Student: The target is a phage protein from Hyphomicrobiales: MTPLTSLGARAALDAAWNEVRSTVPHGYEEREHIRLAYIVAALVHVAEDEDDLAWRAKERFRQTTNV

The starting minibinder is: SLGFSDLSPEELKEEVNELAKYVPPENRELFIEINMLAQKLAKEGKSPEEIKKELKKVIEKYDPDPDMKEIFLESVDIAVDN

Structure prediction before any mutation:
């Protein structure tokens, strides 16, 4: 059974992306959006909630930015 | 709040399927498989090293483009070492 308030990995991705997309060099938005999705997925099982997931994903995205 | 750490395999698959919509079609099977396998192996009590090894085998099997492969390998490290 899916919890009523728990379908939040996509929401976490959207929130994180809105905050970090301005740091992405021109021409790299699609690739970096995909990379953030991968990072969010990797952190789903350890995050406490949607806000924590978004925070963890942003932190890792900034630490591992390759552009 | 979700309590993400307690997701069932079915619940995790729903979340991963939603995220897969952001992934290029050619990489979606790999994306779904590595995330589902990571949870399965963790629930089986496998060590971080064993999990990384198995996930990397799957990535090599699919042989994605070099840029995508780097992203997949990064996500494996994050998933296990978080």
């Amino acid at each position: 059974m899916t919890p009523l308030t728990s379908l939040g990995a996509r929401a976490a991705l959207d929130a994180a992306w809105n905050e970090v997309r301005s740091t992405v060099p021109h021409g790299y938005e699609e690739r970096e959006h995909i990379r953030l999705a991968y990072i969010v997925a990797a952190l789903v099982h350890v995050a406490e909630d949607e806000d924590d997931l978004a925070w963890r994903a942003k932190e890792r995205f900034r630490q591992t930015t390759n552009v | 709040s979700l309590g993400f750490s307690d997701l069932s395999p079915e619940e995790l698959k729903e979340e991963v399927n939603e995220l897969a919509k952001y992934v290029p079609p050619e990489n979606r099977e790999l994306f779904i498989e590595i995330n589902m396998l990571a949870q399965k192996l963790a629930k089986e009590g496998k060590s971080p090293e064993e999990i990384k090894k198995e996930l990397k085998k799957v990535i090599e099997k699919y042989d994605p483009d070099p840029d995508m492969k780097e992203i997949f390998l990064e996500s494996v490290d994050i998933a296990v070492d978080n």

Tutor: Every structure and effect here is computed rather than measured, resting on how a prediction model rates the interface.

Student: Is complex formation predicted to be favoured or disfavoured by E18->D in the binder's first helix?

Tutor: Neither, so the starting design stays. E18 only grazes target R10, and the shorter D18 rests against it. Both are acidic, which may make them interchangeable beside an arginine.

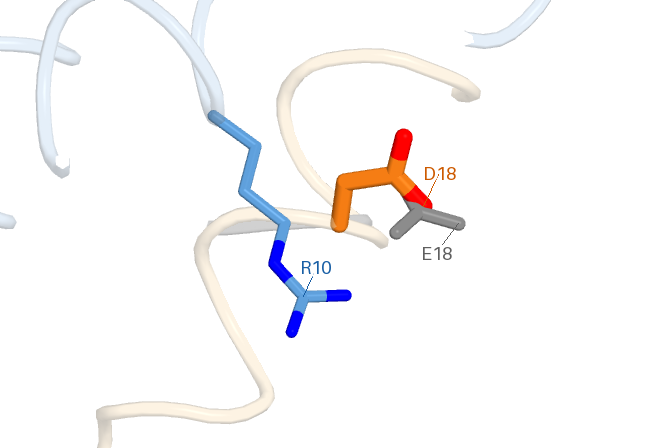
E18->D beside target R10, with the old side chain gray, the new one orange and target residues blue. Throughout, dashed lines are the polar contacts of just the one model drawn; the text counts only contacts that most of the models share.

Student: Weaker or stronger in the model: the binder with S1->E and N35->L?

Tutor: Much weaker. In the binder's opening loop, S1 lies against target D49, while E1 makes no lasting contact, perhaps because like charges repel. In helix 2, L35 gains packing on target A41, which N35 only brushes. Either change could be responsible.

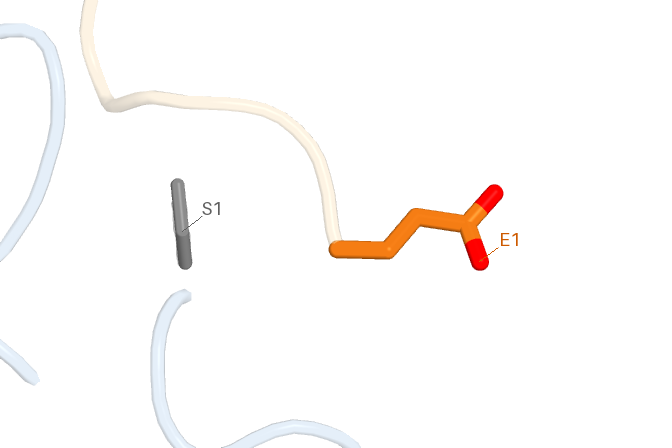
S1->E, with the old binder overlaid on the new pose and no target residue near enough to draw.

Student: Do F4->L and D67->F weaken or strengthen predicted binding?

Tutor: They weaken it. The binder's F4 reaches target G8, V44, A47 and L53, whereas L4 meets only H45. In helix 4, F67 leans on target R31 but removes a negative charge near that arginine. Their effects can't be separated.

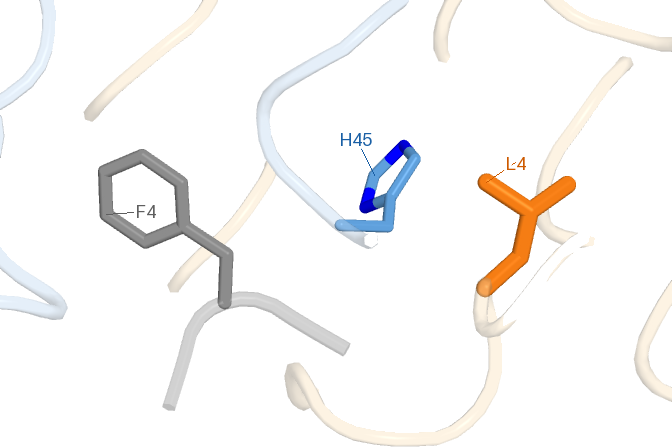
F4->L near target H45, with the old binder overlaid on the new pose.

Student: How do V23->Y and F31->L affect modelled recognition of the target?

Tutor: It suffers badly. Y23 keeps the loop's contact with target Y38 and adds a hydrogen bond to its backbone. But helix 2's F31 packs against target Y38 and A41, and L31 scarcely reaches A41. Binder P24 also loses target I34. Losing one ring and crowding in another may both disturb this patch.

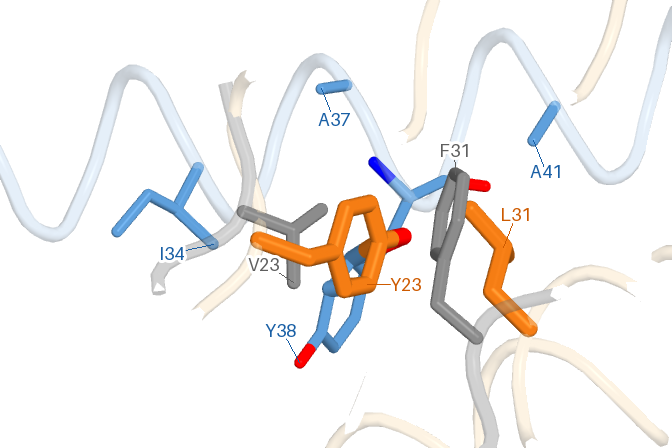
V23->Y and F31->L among target I34, A37, Y38 and A41.

Student: Do the predictions favour complex formation with L12->M and D81->E?

Tutor: Formation is essentially unaffected. M12 settles against target V44, and E81 forms a salt bridge with target R60, where both shorter originals barely reach. Those added contacts bring no clear gain, and the changes are dropped.

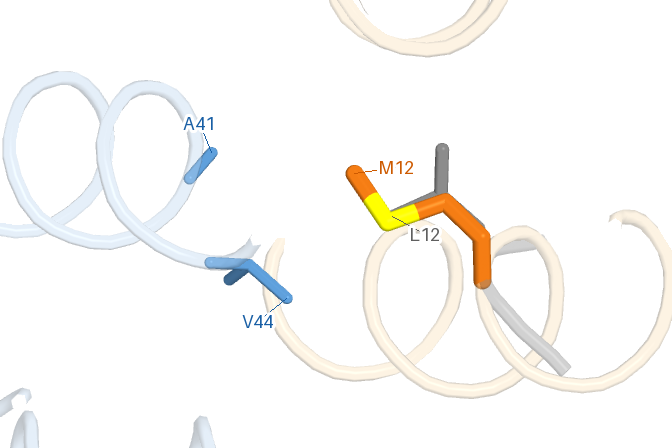
L12->M near target A41 and V44.

Student: Is the binder with L12->F expected to be weaker or stronger?

Tutor: Weaker. F12 reaches target V44 as methionine does, but the rigid ring may be harder to accommodate in helix 1. Farther away, binder E74 loses its salt bridge to target R35, suggesting a shifted fit.

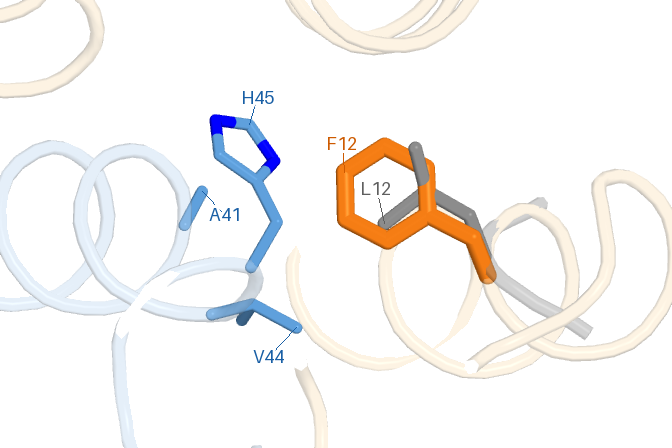
L12->F beside target A41, V44 and H45.

Student: Do E11->R and Y22->E weaken or strengthen computed binding?

Tutor: Neither; it's steady, and they aren't kept. Position 11 has no stable target contact either way. Y22 hydrogen-bonds to target R10 and D14 and packs against R10, L13 and H33. E22 retains only R10, with a salt bridge that may compensate for the lost ring.

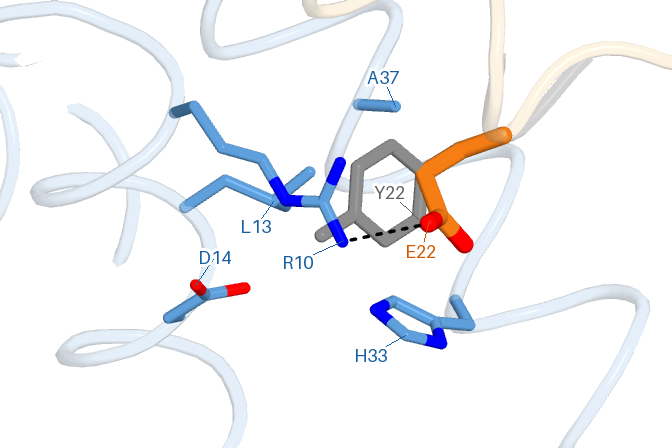
Y22->E among target R10, L13, D14, H33 and A37.

Student: Could you help me understand the predicted effect of F4->S and E15->V on recognition?

Tutor: It improves, making this the best design so far. S4 trades the ring's packing for a hydrogen bond to target A47's backbone. In helix 1, E15 contacts target L7 and A9, while V15 sits against S6 and V44. A small nonpolar side chain may suit that uncharged surface better. Binder E18 also closes onto target S6 and R10.

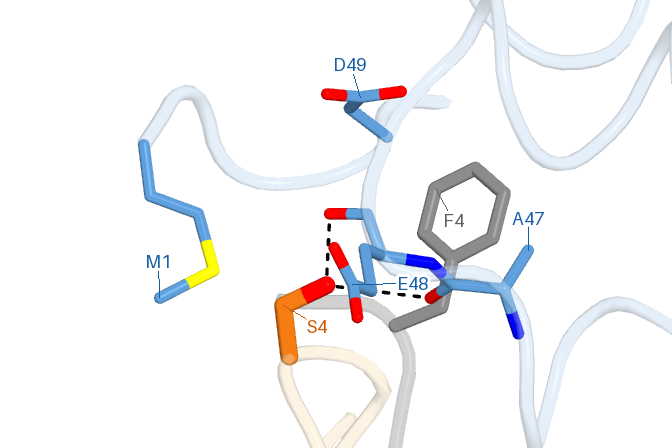
F4->S near target M1, A47, E48 and D49, with the old binder overlaid on the new pose.

Student: Does the model favour or disfavour the complex if we then reverse one change, with S4->F?

Tutor: Neither, so S4 stays. The restored ring spreads across target residues including T5, G8, V44 and L53 without a clear benefit. That points to E15->V as the likely source of the previous gain.

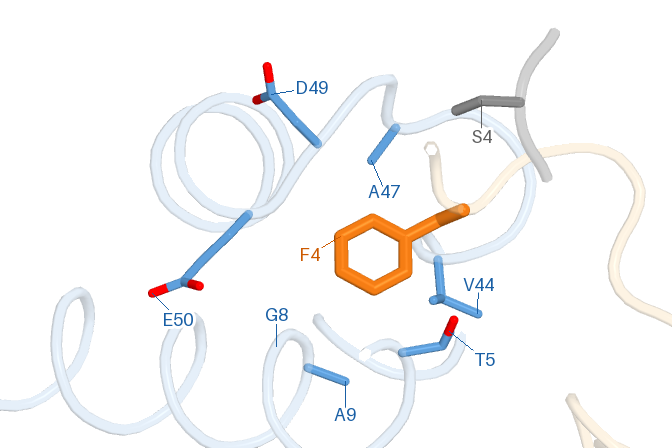
S4->F among target T5, G8, A9, V44, A47, D49 and E50, with the old binder overlaid on the new pose.

Student: Weaker or stronger by prediction: S4->F together with G3->A?

Tutor: Weaker. F4 again covers target V44 and L53, while A3 just skims E48, where G3 has no lasting contact. Binder I78 and N82 both lose target R60. Since S4->F alone is neutral, G3->A is the suspect; the loop may need glycine's flexibility.

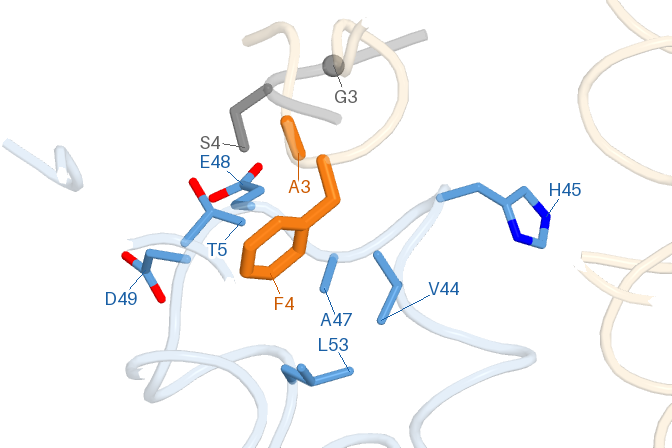
S4->F and G3->A near target T5, V44, H45, A47, E48, D49 and L53, with the old binder overlaid on the new pose.

Student: Does A79->N weaken or strengthen modelled binding?

Tutor: It strengthens it, and joins the best design so far. Late in helix 4, N79 keeps alanine's packing on target A42, and its backbone hydrogen-bonds to target H45. The starting design has that bond with alanine too, so the contacts don't fully explain the gain.

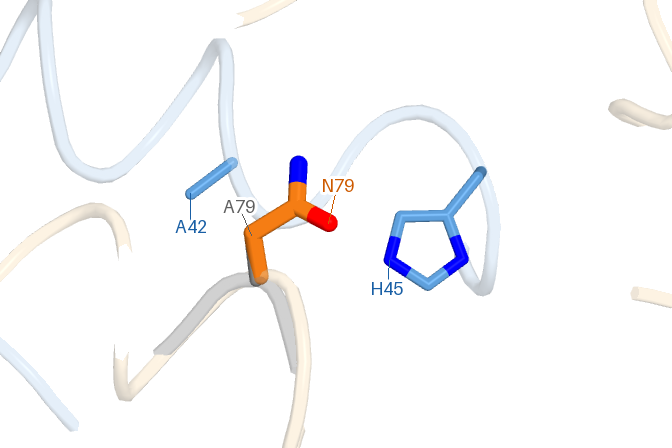
A79->N beside target A42 and H45.

Student: What happens to predicted recognition with S4->N and E74->Y?

Tutor: It suffers greatly. N4 only brushes the target, as S4 now does. In helix 4, E74 has a salt bridge to target R35 and a hydrogen bond to T64; Y74 instead packs against I39 and T64. Binder I78 loses target R60 and N79 loses its bond to H45, so the bulky ring may displace the helix, though S4->N could contribute.

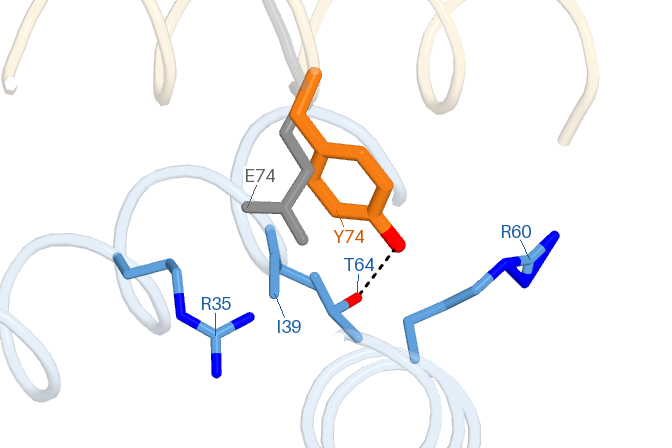
E74->Y among target R35, I39, R60 and T64.

Student: Is the computed complex favoured or disfavoured by E70->Q and I78->K?

Tutor: Neither, and they aren't kept. Q70 gives up the salt bridge to target R31. I78 nestles among target I39, A42, L43 and R60, whereas K78 lies against T64. Binder contacts around target Y38 rearrange too, but the contacts don't explain why these losses cost so little.

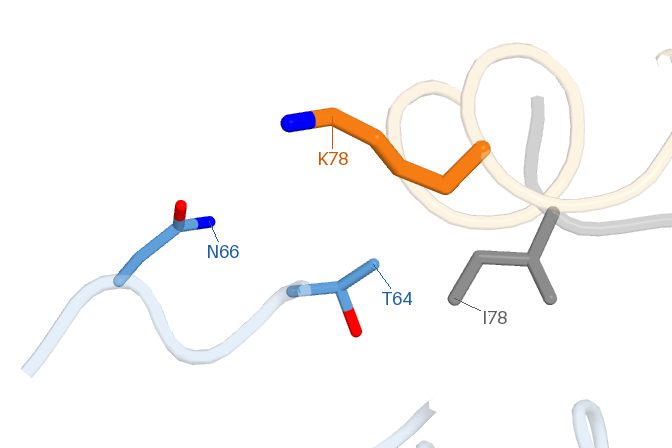
I78->K near target T64 and N66, with the old binder overlaid on the new pose.

Student: Is the binder with S4->F and S5->K predicted to be weaker or stronger?

Tutor: Neither, so both serines stay. F4 regains its broad packing on the target, while K5 rests on target V46 in place of S5's hydrogen bond to the H45 backbone. This loop seems to have several comparable arrangements.

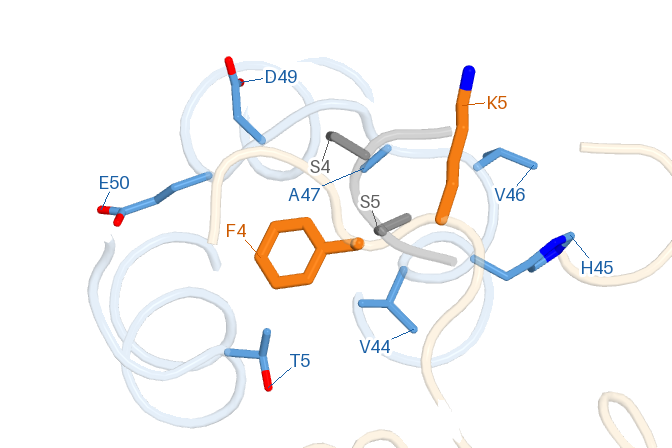
S4->F and S5->K near target T5, V44, H45, V46, A47, D49 and E50, with the old binder overlaid on the new pose.

Student: Should we expect V23->W and N79->L to weaken or strengthen binding?

Tutor: They weaken it sharply in the model. W23 abandons target Y38 for I34, which binder P24 then loses. L79 packs against target Y38 and A42 but lacks the bond to H45. Both candidates with a large ring at 23 fare badly, suggesting limited room, although each carries a second change.

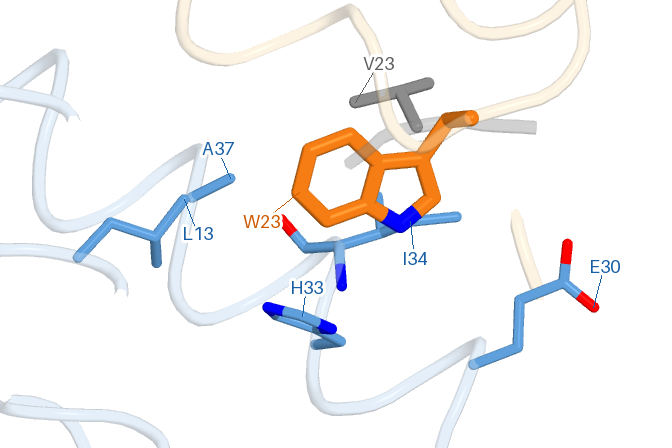
V23->W near target L13, E30, H33, I34 and A37, with the old binder overlaid on the new pose.

Student: I wonder how S5->K and E49->K affect computed recognition.

Tutor: It looks essentially the same, and neither is kept. K5 loses the hydrogen bond to target H45 and only grazes it and A47. Binder position 49, in helix 3, has no steady target contact with either charge.

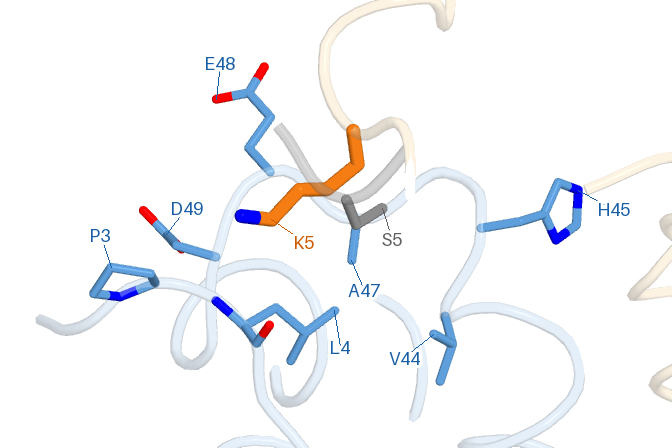
S5->K near target P3, L4, V44, H45, A47, E48 and D49.

Student: Is complex formation predicted to be favoured or disfavoured by F72->M and E74->I?

Tutor: Favoured, giving a new best design so far. M72 keeps the contact with target Y38. I74 still packs on target T64 but gives up both polar bonds, so the R35 salt bridge appears dispensable. Binder I34 gains target Y38, binder M68 gains target I34, and binder E70 hydrogen-bonds to target N66. The two nonpolar replacements may seat helix 4 better, but neither earns the credit alone.

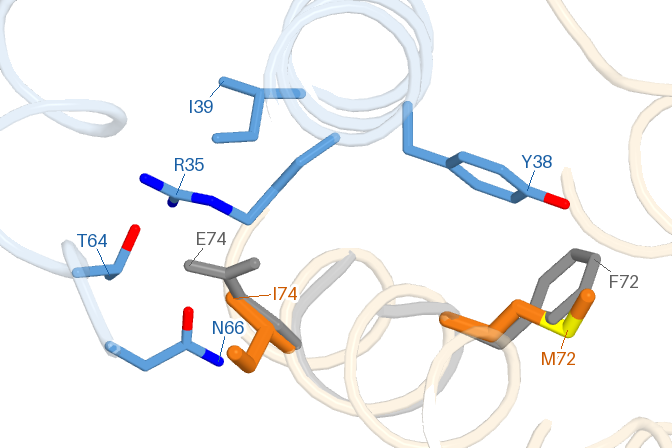
E74->I and F72->M among target R35, Y38, I39, T64 and N66.

Student: Weaker or stronger in the model: the binder with L19->W and I78->V?

Tutor: Far weaker, with no reliable placement on the target, so the new contacts are unknown. L19 fits among target A9, L13, V40 and A41, where tryptophan may be too large. V78 shortens the side chain that reaches target I39 and L43. Since lysine at 78 is tolerated in another candidate, L19->W is the likelier cause.

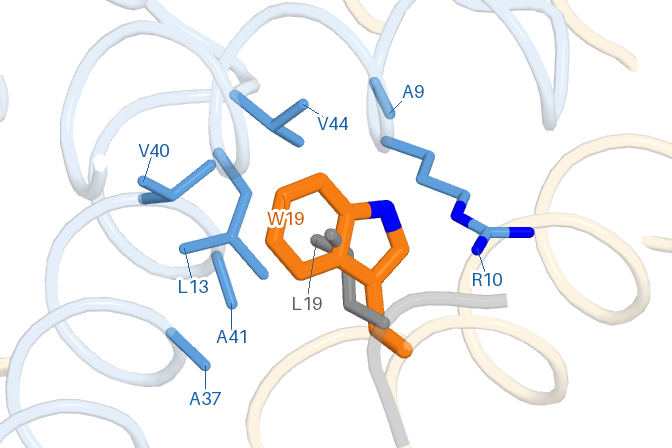
L19->W among target A9, R10, L13, A37, V40, A41 and V44.

Student: Which design comes out best overall?

Tutor: The one carrying F4->S, E15->V, F72->M, E74->I and A79->N. Its interface is confidently modelled, and its predicted binding is far better than the starting design's: SLGSSDLSPEELKEVVNELAKYVPPENRELFIEINMLAQKLAKEGKSPEEIKKELKKVIEKYDPDPDMKEIMLISVDINVDN

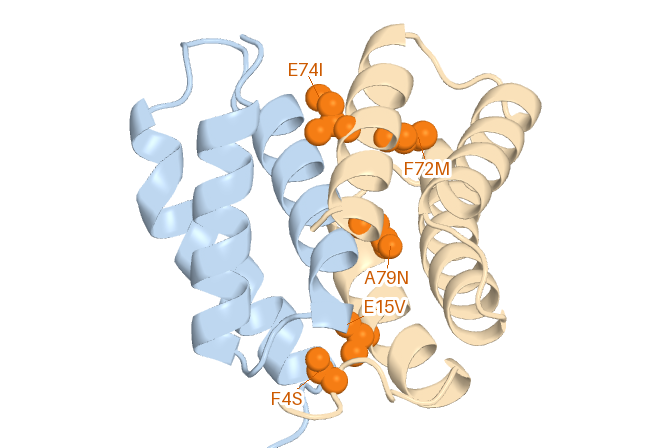
The final complex, with the target pale blue, the binder pale orange and changed side chains as orange spheres.

Student: So what does this target want from a binder?

Tutor: The predictions favour nonpolar side chains of modest size from helix 1: V15 against target V44, and L19 among target A9, L13, V40 and A41. Target Y38 is surrounded by the binder's V23, F31, I34, I71, M72 and S75. Farther along helix 4, the best design places I74 on target T64, I78 by target I39 and L43, and N79 by target A42 and H45.

Positions 18 and 22 accept acidic side chains facing target R10, and position 4 accepts serine or phenylalanine. Added contacts and salt bridges don't reliably help. The predictions argue for keeping G3 and F31 and avoiding large rings at 12, 19, 23 and 74, although only the effect at 12 is seen in isolation.